# Shaping a nanobody against a pectinesterase inhibitor domain

A tyrosine lies on one of the target's helices, with small side chains and acidic residues around it. It marks the site addressed here on a pectinesterase inhibitor domain-containing protein from Turnera subulata. The binder is a 120-residue nanobody.

Target sequence, possibly a single domain of the protein: MSQVALSFSLDRAQSTRSYISKELRATKGKERENLEFCLDQISESVHQLSGSIGEVRVLVSPRTPSADVRRHISNVQSWVSAAMVYVTDCTEGGSPGEKPIKFKGTIMVKLLNVEESICIVLDLFDQYAERYYKP

Starting nanobody: EVQLVESGGGLVQAGGSLRLSCAASGFNVEFFRMTWYRQAPGKEREWVAAIFALGKTYYADSVKGRFTISRDNSKNTVYLQMNSLKPEDTAVYYCNVVIARRSRLLRDYWGQGTQVTVSS

Computed backbone of the complex, before any changes:
């Protein structure tokens, strides 16, 4: 269940990154600077989500020593947590300390969809992790 | 427990340099955006610099070219190199990280700060 939600969030992030890259080609001025920043943030999210998928594959492998399970769970939580933070840089505004940048239309819809999909992963994976730590 | 501990502040003459450190525990700085803020007496806390997991850095206009943020993942530590210091840089400097928790909760973590005083 967590693996499906994680793959979905990565797909949404990659699609959004591609869309923003395309929009940049037709965008100028301050709006372009805002899109460039957001492209950097979504690229960070893609990187983190990709790392989490790799970690989950190791976590669920029957060859993974039981002594390593806690470490792999912690790593997945870190990857997904970081991915969430980076996408919120787009949806809540630009760099920390700068005025909020509010995108509109299709870009904002796509960004909110990515943010929501990552939230679902955080919740599902926390539930998964609790089952494995609590007797 | 997430903890951030700043150090390296002090009194310095205008034009001087200081290097601040932010030692982190309870998470790996490698994965997260790490940020420096500062707060002068009677003013709002203001953003100074940030470093992102892929290495990209951002700076407030007031410090560009004078301050450098960096990270040493093996020591789980973030640095702020401050050169060409001005009296306007006088403030308590804070290290910050934002970590997402379940249920869409984003949590800010702050250190206790380190005082930087630049005399003219």
């Amino acid at each position: 269940m967590s693996q499906v939600a994680l793959s979905f969030s990565l797909d949404r992030a990659q699609s959004t990154r591609s869309y923003i890259s395309k929009e940049l080609r037709a965008t100028k001025g301050k709006e372009r600077e805002n899109l460039e920043f957001c492209l950097d943030q979504i690229s960070e999210s893609v990187h983190q989500l990709s790392g989490s998928i790799g970690e989950v594959r190791v976590l669920v492998s029957p060859r993974t020593p039981s002594a390593d399970v806690r470490r792999h769970i912690s790593n997945v939580q870190s990857w997904v947590s970081a991915a969430m933070v980076y996408v919120t840089d787009c949806t809540e505004g630009g760099s920390p300390g700068e005025k909020p940048i509010k995108f509109k239309g299709t870009i904002m819809v796509k960004l909110l969809n990515v943010e929501e999909s990552i939230c679902i992963v955080l919740d599902l994976f926390d539930q998964y992790a609790e089952r494995y730590y609590k007797p | 427990e997430v903890q951030l501990v700043e150090s390296g502040g002090g009194l310095v003459q205008a034009g001087g340099s200081l290097r601040l450190s932010c030692a982190a525990s309870g998470f790996n700085v490698e994965f997260f955006r790490m940020t420096w803020y500062r707060q002068a007496p009677g003013k709002e806390r203001e953003w100074v610099a940030a470093i992102f997991a892929l290495g990209k850095t951002y700076y407030a206009d007031s410090v560009k070219g004078r301050f450098t943020i960096s990270r040493d993942n093996s020591k789980n530590t973030v640095y702020l190199q401050m050169n060409s210091l001005k009296p306007e840089d006088t403030a308590v400097y804070y290290c910050n990280v934002v970590i997402a928790r379940r249920s869409r909760l984003l949590r800010d973590y702050w250190g206790q700060g380190t005082q930087v005083t630049v005399s003219s």

That tyrosine is the target's Tyr86. Numbering is sequential along each chain and follows no antibody scheme. All structures and binding effects here are computed, not measured. Each round makes one swap in the template, meaning the best design so far, and is judged against it.

## Round 1: R104H

What happens when histidine replaces Arg104 in the binder's CDR3? The predicted effect is negative. The arginine forms a salt bridge with the target's Glu116 and rests against Cys119. Histidine is shorter and mostly uncharged, so it is probably a poor substitute, but this variant's placement is too uncertain to say which contacts survive.

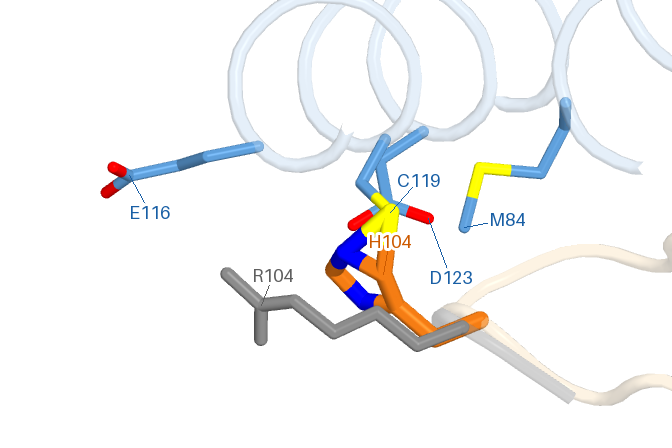
R104H near target Glu116 and Cys119, with the old side chain gray, the new one orange and target residues blue. Throughout, dashed lines are the polar contacts of just the one model drawn; the discussion ignores those that don't recur across predictions.

## Round 2: Y58E

How does glutamate fare in place of CDR2's Tyr58? The swap is predicted to be about neutral, and the template stays. Tyrosine lies against the target's Phe37 and hydrogen-bonds to Asp40, whereas glutamate finds no lasting partner. The binder's Trp47 also loses its hydrogen bond to the target's Pro96 backbone, and its Lys56 stops packing against Asp40. These losses cost surprisingly little, suggesting that this edge is forgiving.

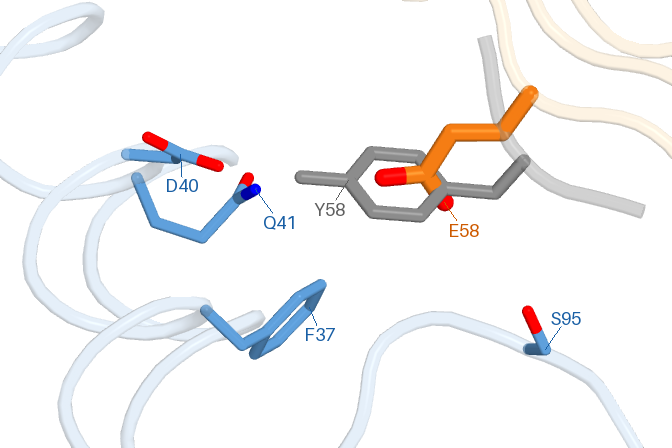
Y58E beside target Phe37, Asp40 and Gln41.

## Round 3: F52T

What does threonine do at CDR2 position 52? The modelled interface improves greatly, and F52T enters the template. Phenylalanine presses against the target's Gln41, Glu44 and Tyr86. Threonine keeps the last two contacts and adds a hydrogen bond to Glu44.

Elsewhere, the binder's Tyr58 gains a hydrogen bond to Gln41, and its Tyr37 meets the target's Pro96, though Trp47 loses its bond to that proline's backbone. Removing the ring plausibly lets CDR2 settle more comfortably against the helices.

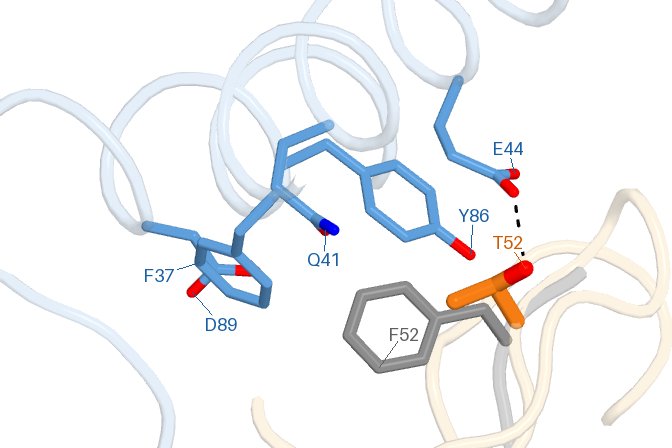
F52T with target Gln41, Glu44 and Tyr86.

## Round 4: L106V

Can valine stand in for Leu106 in CDR3? Predicted binding is reduced. Leucine touches the target's Thr88, while valine makes no consistent contact. Both are hydrophobic, so the likely difference is reach, since valine is a carbon shorter.

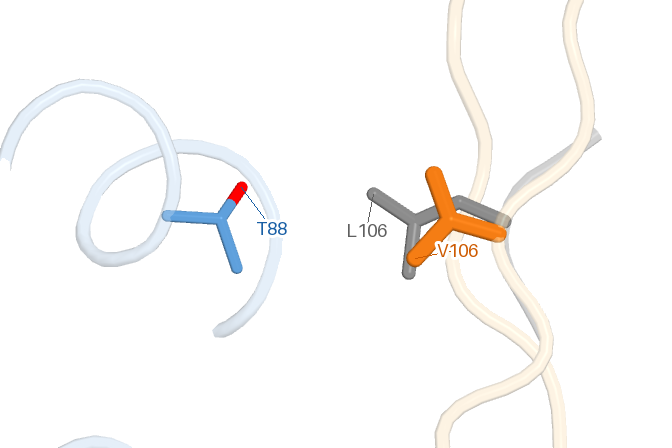
L106V opposite target Thr88.

## Round 5: T35S

What follows from changing CDR1's Thr35 to serine? Predicted binding is essentially unchanged, so threonine remains. Neither residue holds a contact with the target. The swap keeps the hydroxyl and removes only a methyl group, which the interface apparently does not use.

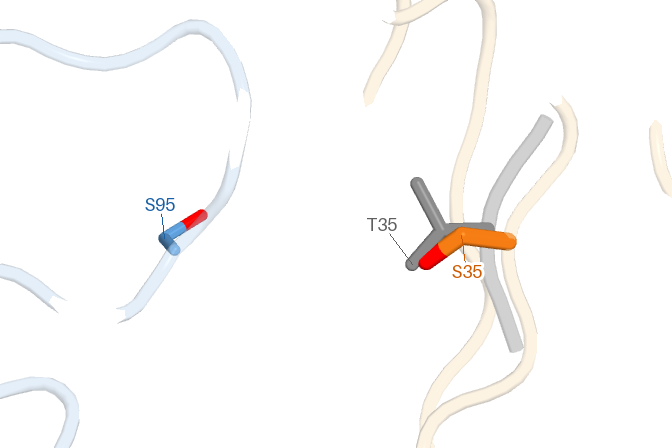
T35S shown with target Ser95.

## Round 6: T52H

How does histidine compare with threonine at binder position 52? The modelled interface deteriorates sharply. Histidine still touches the target's Glu44 and Tyr86 but makes no hydrogen bond to Glu44. The binder also loses the bond from its Phe31 backbone to Tyr86, the bond from Tyr58 to Gln41, and Tyr37's contact with Pro96, which Arg33 now touches. Both histidine and phenylalanine fare far worse than threonine, suggesting that a rigid ring fits badly here.

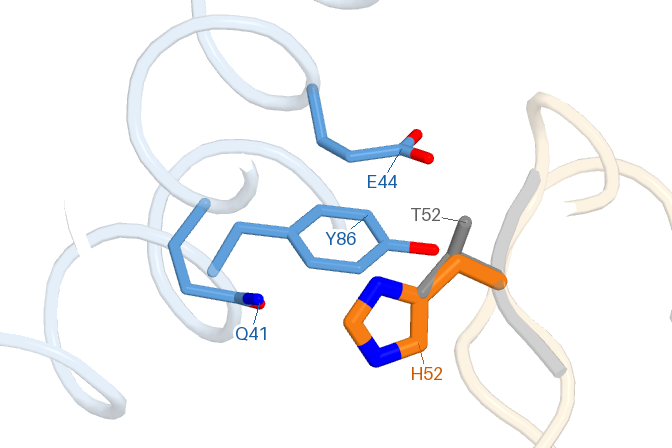
T52H among target Gln41, Glu44 and Tyr86.

## Round 7: R102P

What comes of putting proline at CDR3 position 102? The swap is predicted to be beneficial, and the template now carries F52T+R102P. Arginine forms salt bridges with the target's Asp126 and Glu130. Proline gives these up and simply rests against Asp126, while the binder's Tyr37 parts from Pro96.

The contacts alone do not explain the gain. Proline restricts the backbone and may hold the loop in a useful shape, whereas exposed salt bridges often contribute little because water competes for the charges.

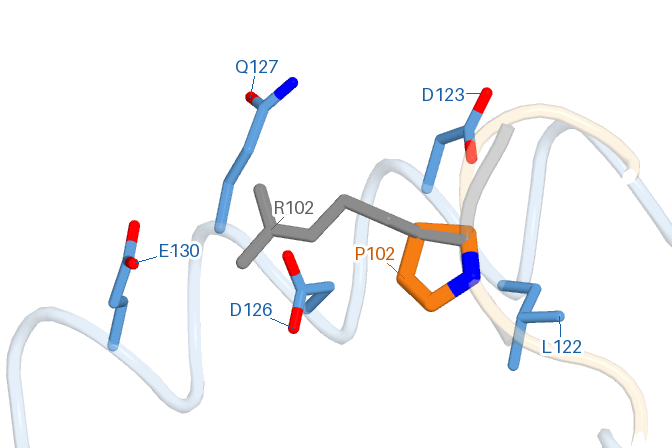
R102P near target Asp126 and Glu130.

## Round 8: T52N

Is asparagine interchangeable with the binder's Thr52? This variant is predicted to bind more weakly. Asparagine remains against the target's Glu44 and Tyr86, but its hydrogen bond goes to Gln41 instead of Glu44. Being small and polar is evidently not enough, and its flat amide may suit the space less well than threonine's branched shape.

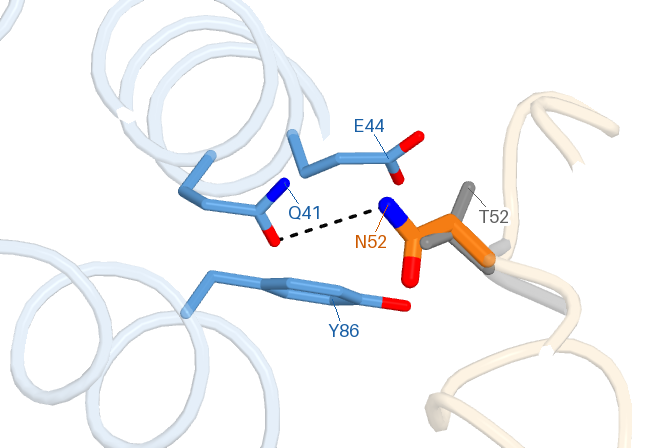
T52N with target Gln41, Glu44 and Tyr86.

## Round 9: T52L

And what about leucine at the same position? Predicted binding is about the same, and threonine is retained. Leucine contacts the target's Glu44 and Tyr86 without a hydrogen bond, and the binder's Lys56 loses its salt bridge to Asp40. Threonine's bond therefore seems dispensable. What the two favored residues share is a branched, nonaromatic side chain with a methyl group available for packing.

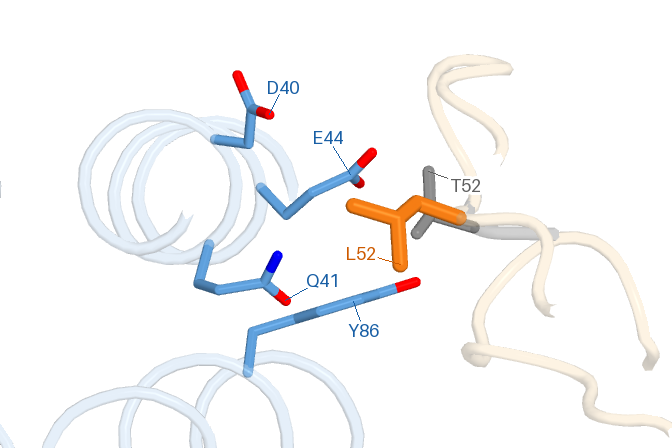
T52L alongside target Asp40, Glu44 and Tyr86.

## Round 10: I99K

What is the effect of lysine in place of CDR3's Ile99? It is predicted to be deleterious. Both side chains only graze the target's Ser81 and Val85, so the contacts offer no explanation. Isoleucine may help support the loop itself, a job that a flexible, charged residue could do less well.

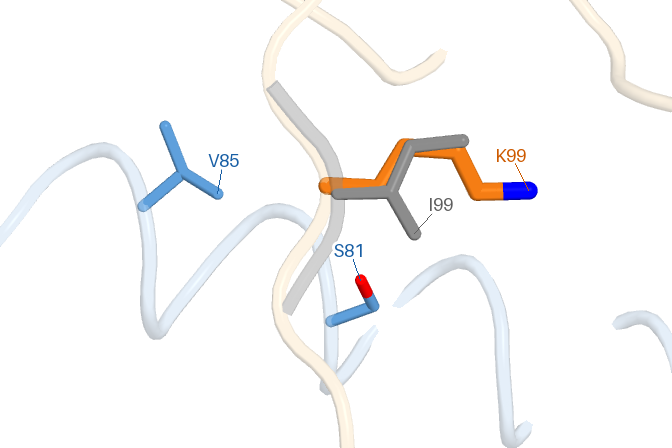
I99K near target Ser81 and Val85.

## Round 11: I99L

How does leucine, an isomer of isoleucine, do at binder position 99? The predicted effect is negative. Leucine brushes the target's Ser81 and Val85 just as lightly, so again the contacts are uninformative. Charge cannot account for both results. Isoleucine branches next to the backbone, unlike lysine or leucine, and that feature may steady CDR3.

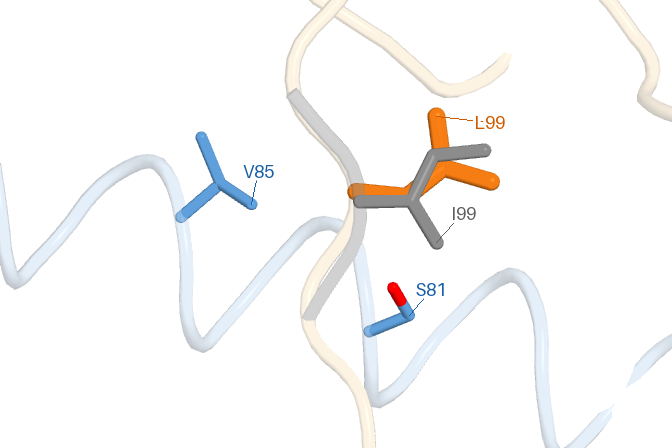
I99L near target Ser81 and Val85.

## Round 12: A100N

What happens when CDR3's Ala100 becomes asparagine? Predicted binding is greatly reduced. Alanine nestles against the target's Ser81 and Met84, with its backbone hydrogen-bonded to Ser81. Asparagine still bonds to Ser81 but contacts Val85 instead of Met84.

The binder's Arg101 now touches Ser81, while Pro102 leaves Asp126 and the Ser103 backbone loses its bond to Asp123. The larger side chain probably displaces the following stretch of loop.

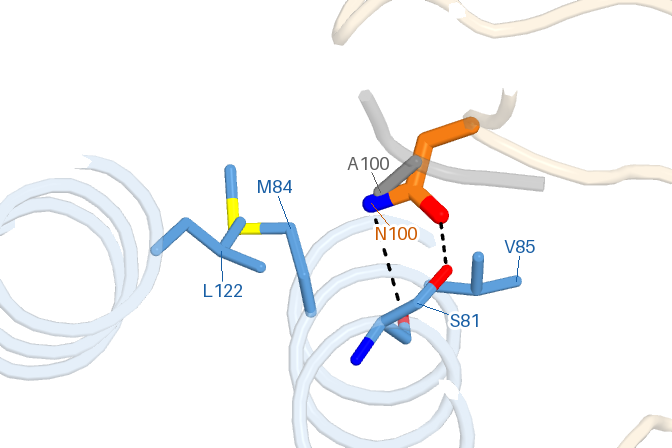
A100N among target Ser81, Met84 and Val85.

## Round 13: R33F

How does the design respond to phenylalanine at CDR1 position 33? The modelled interface deteriorates severely. Arg33 forms a salt bridge with the target's Asp89, lies against Tyr86 and Ser95, and hydrogen-bonds to Tyr86 through its backbone. Phenylalanine keeps no stable contact, the nanobody shifts on the target, and its Tyr58 loses the bond to Gln41. Arginine's length and charge appear to help fix the whole binding orientation.

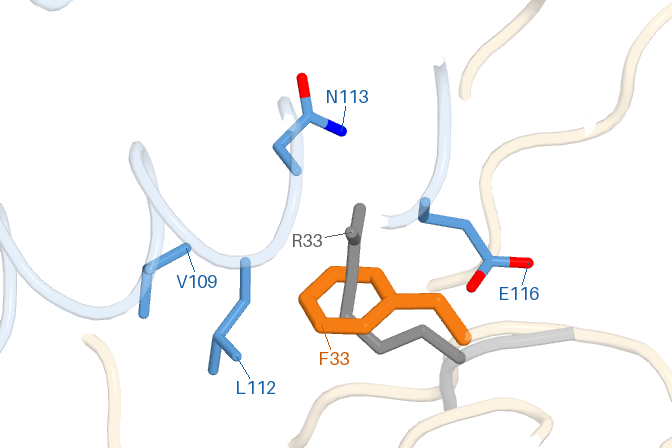
R33F with the old binder overlaid on the new pose, showing target Val109, Leu112, Asn113 and Glu116.

## Round 14: R104S

What does serine do in place of the binder's Arg104? The design is predicted to bind more weakly. In this template, arginine touches the target's Cys119 and pairs with Glu115 rather than the neighboring Glu116. Serine only skims Met84 and Cys119. Together with histidine's result, this suggests that reaching these glutamates takes a long, positive side chain.

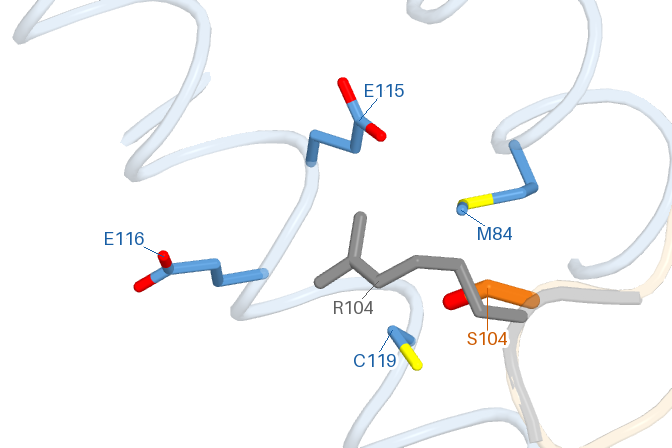
R104S with target Met84, Glu115, Glu116 and Cys119.

## Round 15: L106D

How does aspartate fare at CDR3 position 106? This swap is predicted to be deleterious. Like valine, aspartate fails to maintain leucine's contact with the target's Thr88. It also brings negative charge toward an acidic surface, but the loss of hydrophobic contact is the explanation that would cover both variants.

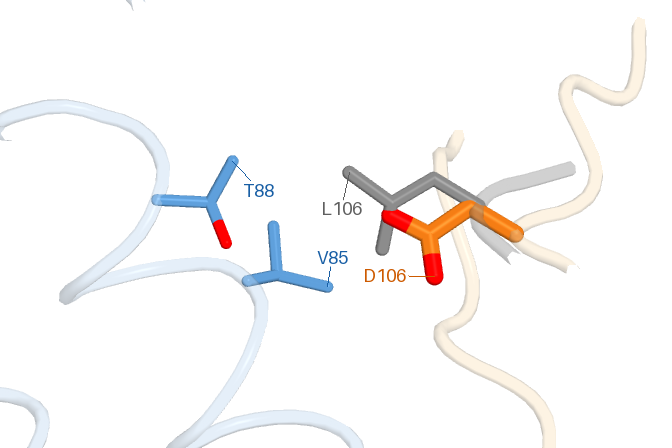
L106D opposite target Val85 and Thr88.

## Round 16: L54F

What results from exchanging CDR2's Leu54 for phenylalanine? The predicted effect is strongly negative. Leucine sits against the target's Glu44 and His47 and bonds to Glu44 through its backbone. Phenylalanine preserves all of this and also reaches Ser43, while the binder's Arg104 gains a salt bridge to Glu116. These contacts do not account for the drop, although the ring may fit awkwardly against the helix.

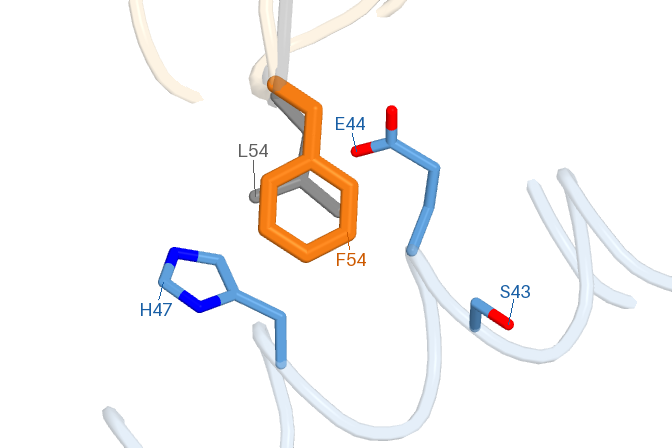
L54F beside target Ser43, Glu44 and His47.

## Round 17: F31P

What does proline do in place of CDR1's Phe31? Predicted binding is improved, and F31P joins the template. Phenylalanine contacts the target's Ser78 and Trp79, and its backbone hydrogen-bonds to Gln48 and Tyr86. Proline keeps the Trp79 contact and the Tyr86 bond but gives up the others. Far away, the binder's Arg104 pairs with Glu116.

That pairing also appears with L54F, so it is an unconvincing explanation. More plausibly, proline stiffens CDR1 while still offering a nonpolar surface to the tryptophan.

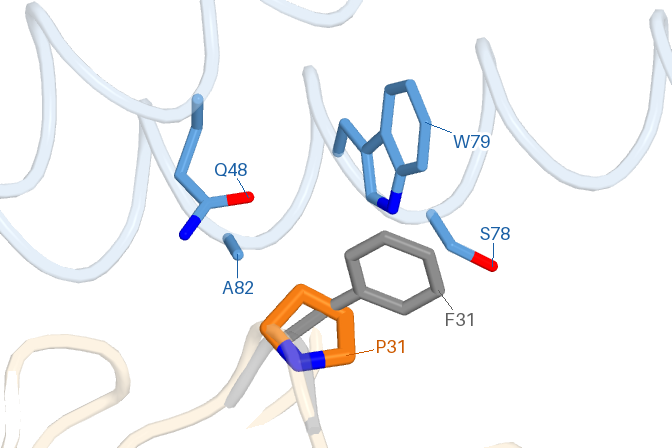
F31P with target Gln48, Ser78 and Trp79.

## What this target wants from a binder

The best design overall is F31P+F52T+R102P. Its modelled interface is confidently placed and greatly improved over the start.

Final nanobody: EVQLVESGGGLVQAGGSLRLSCAASGFNVEPFRMTWYRQAPGKEREWVAAITALGKTYYADSVKGRFTISRDNSKNTVYLQMNSLKPEDTAVYYCNVVIARPSRLLRDYWGQGTQVTVSS

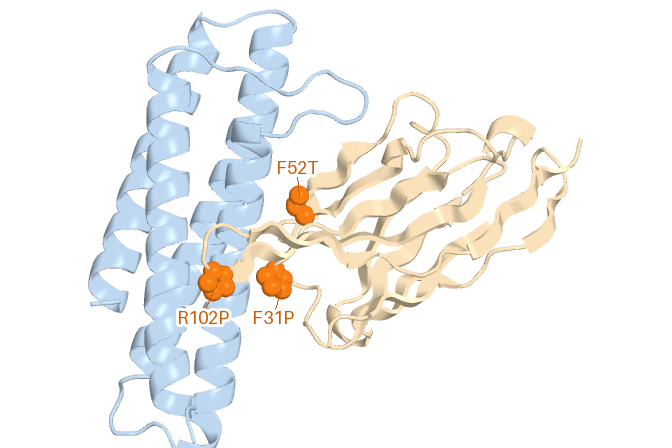
The whole final complex, with the target pale blue, the binder pale orange and the changed side chains as orange spheres.

The predictions favor a binder that surrounds the target's Tyr86, bonding to it through the backbone at positions 31, 33 and 53. Arginine at 33 appears to anchor this arrangement by pairing with Asp89. Beside the target's Glu44, position 52 does best with threonine or leucine, and position 54 prefers leucine to phenylalanine.

In CDR3, they favor a tiny alanine at 100 against the target's Ser81 and Met84, a long, positive arginine at 104 toward Glu115 or Glu116, and a leucine at 106 that reaches Thr88. Isoleucine is preferred at 99 despite its slight contact. Proline suits positions 31 and 102, facing the target's Trp79 and Asp126, perhaps by stiffening the loops. Positions 35 and 58 tolerate the one swap tried at each.

The computed results argue against aromatic rings at 33, 52 and 54, asparagine at 52 or 100, and shorter side chains at 104 and 106. They also discourage adding contacts for their own sake, since on this surface fit and loop shape seem to matter more.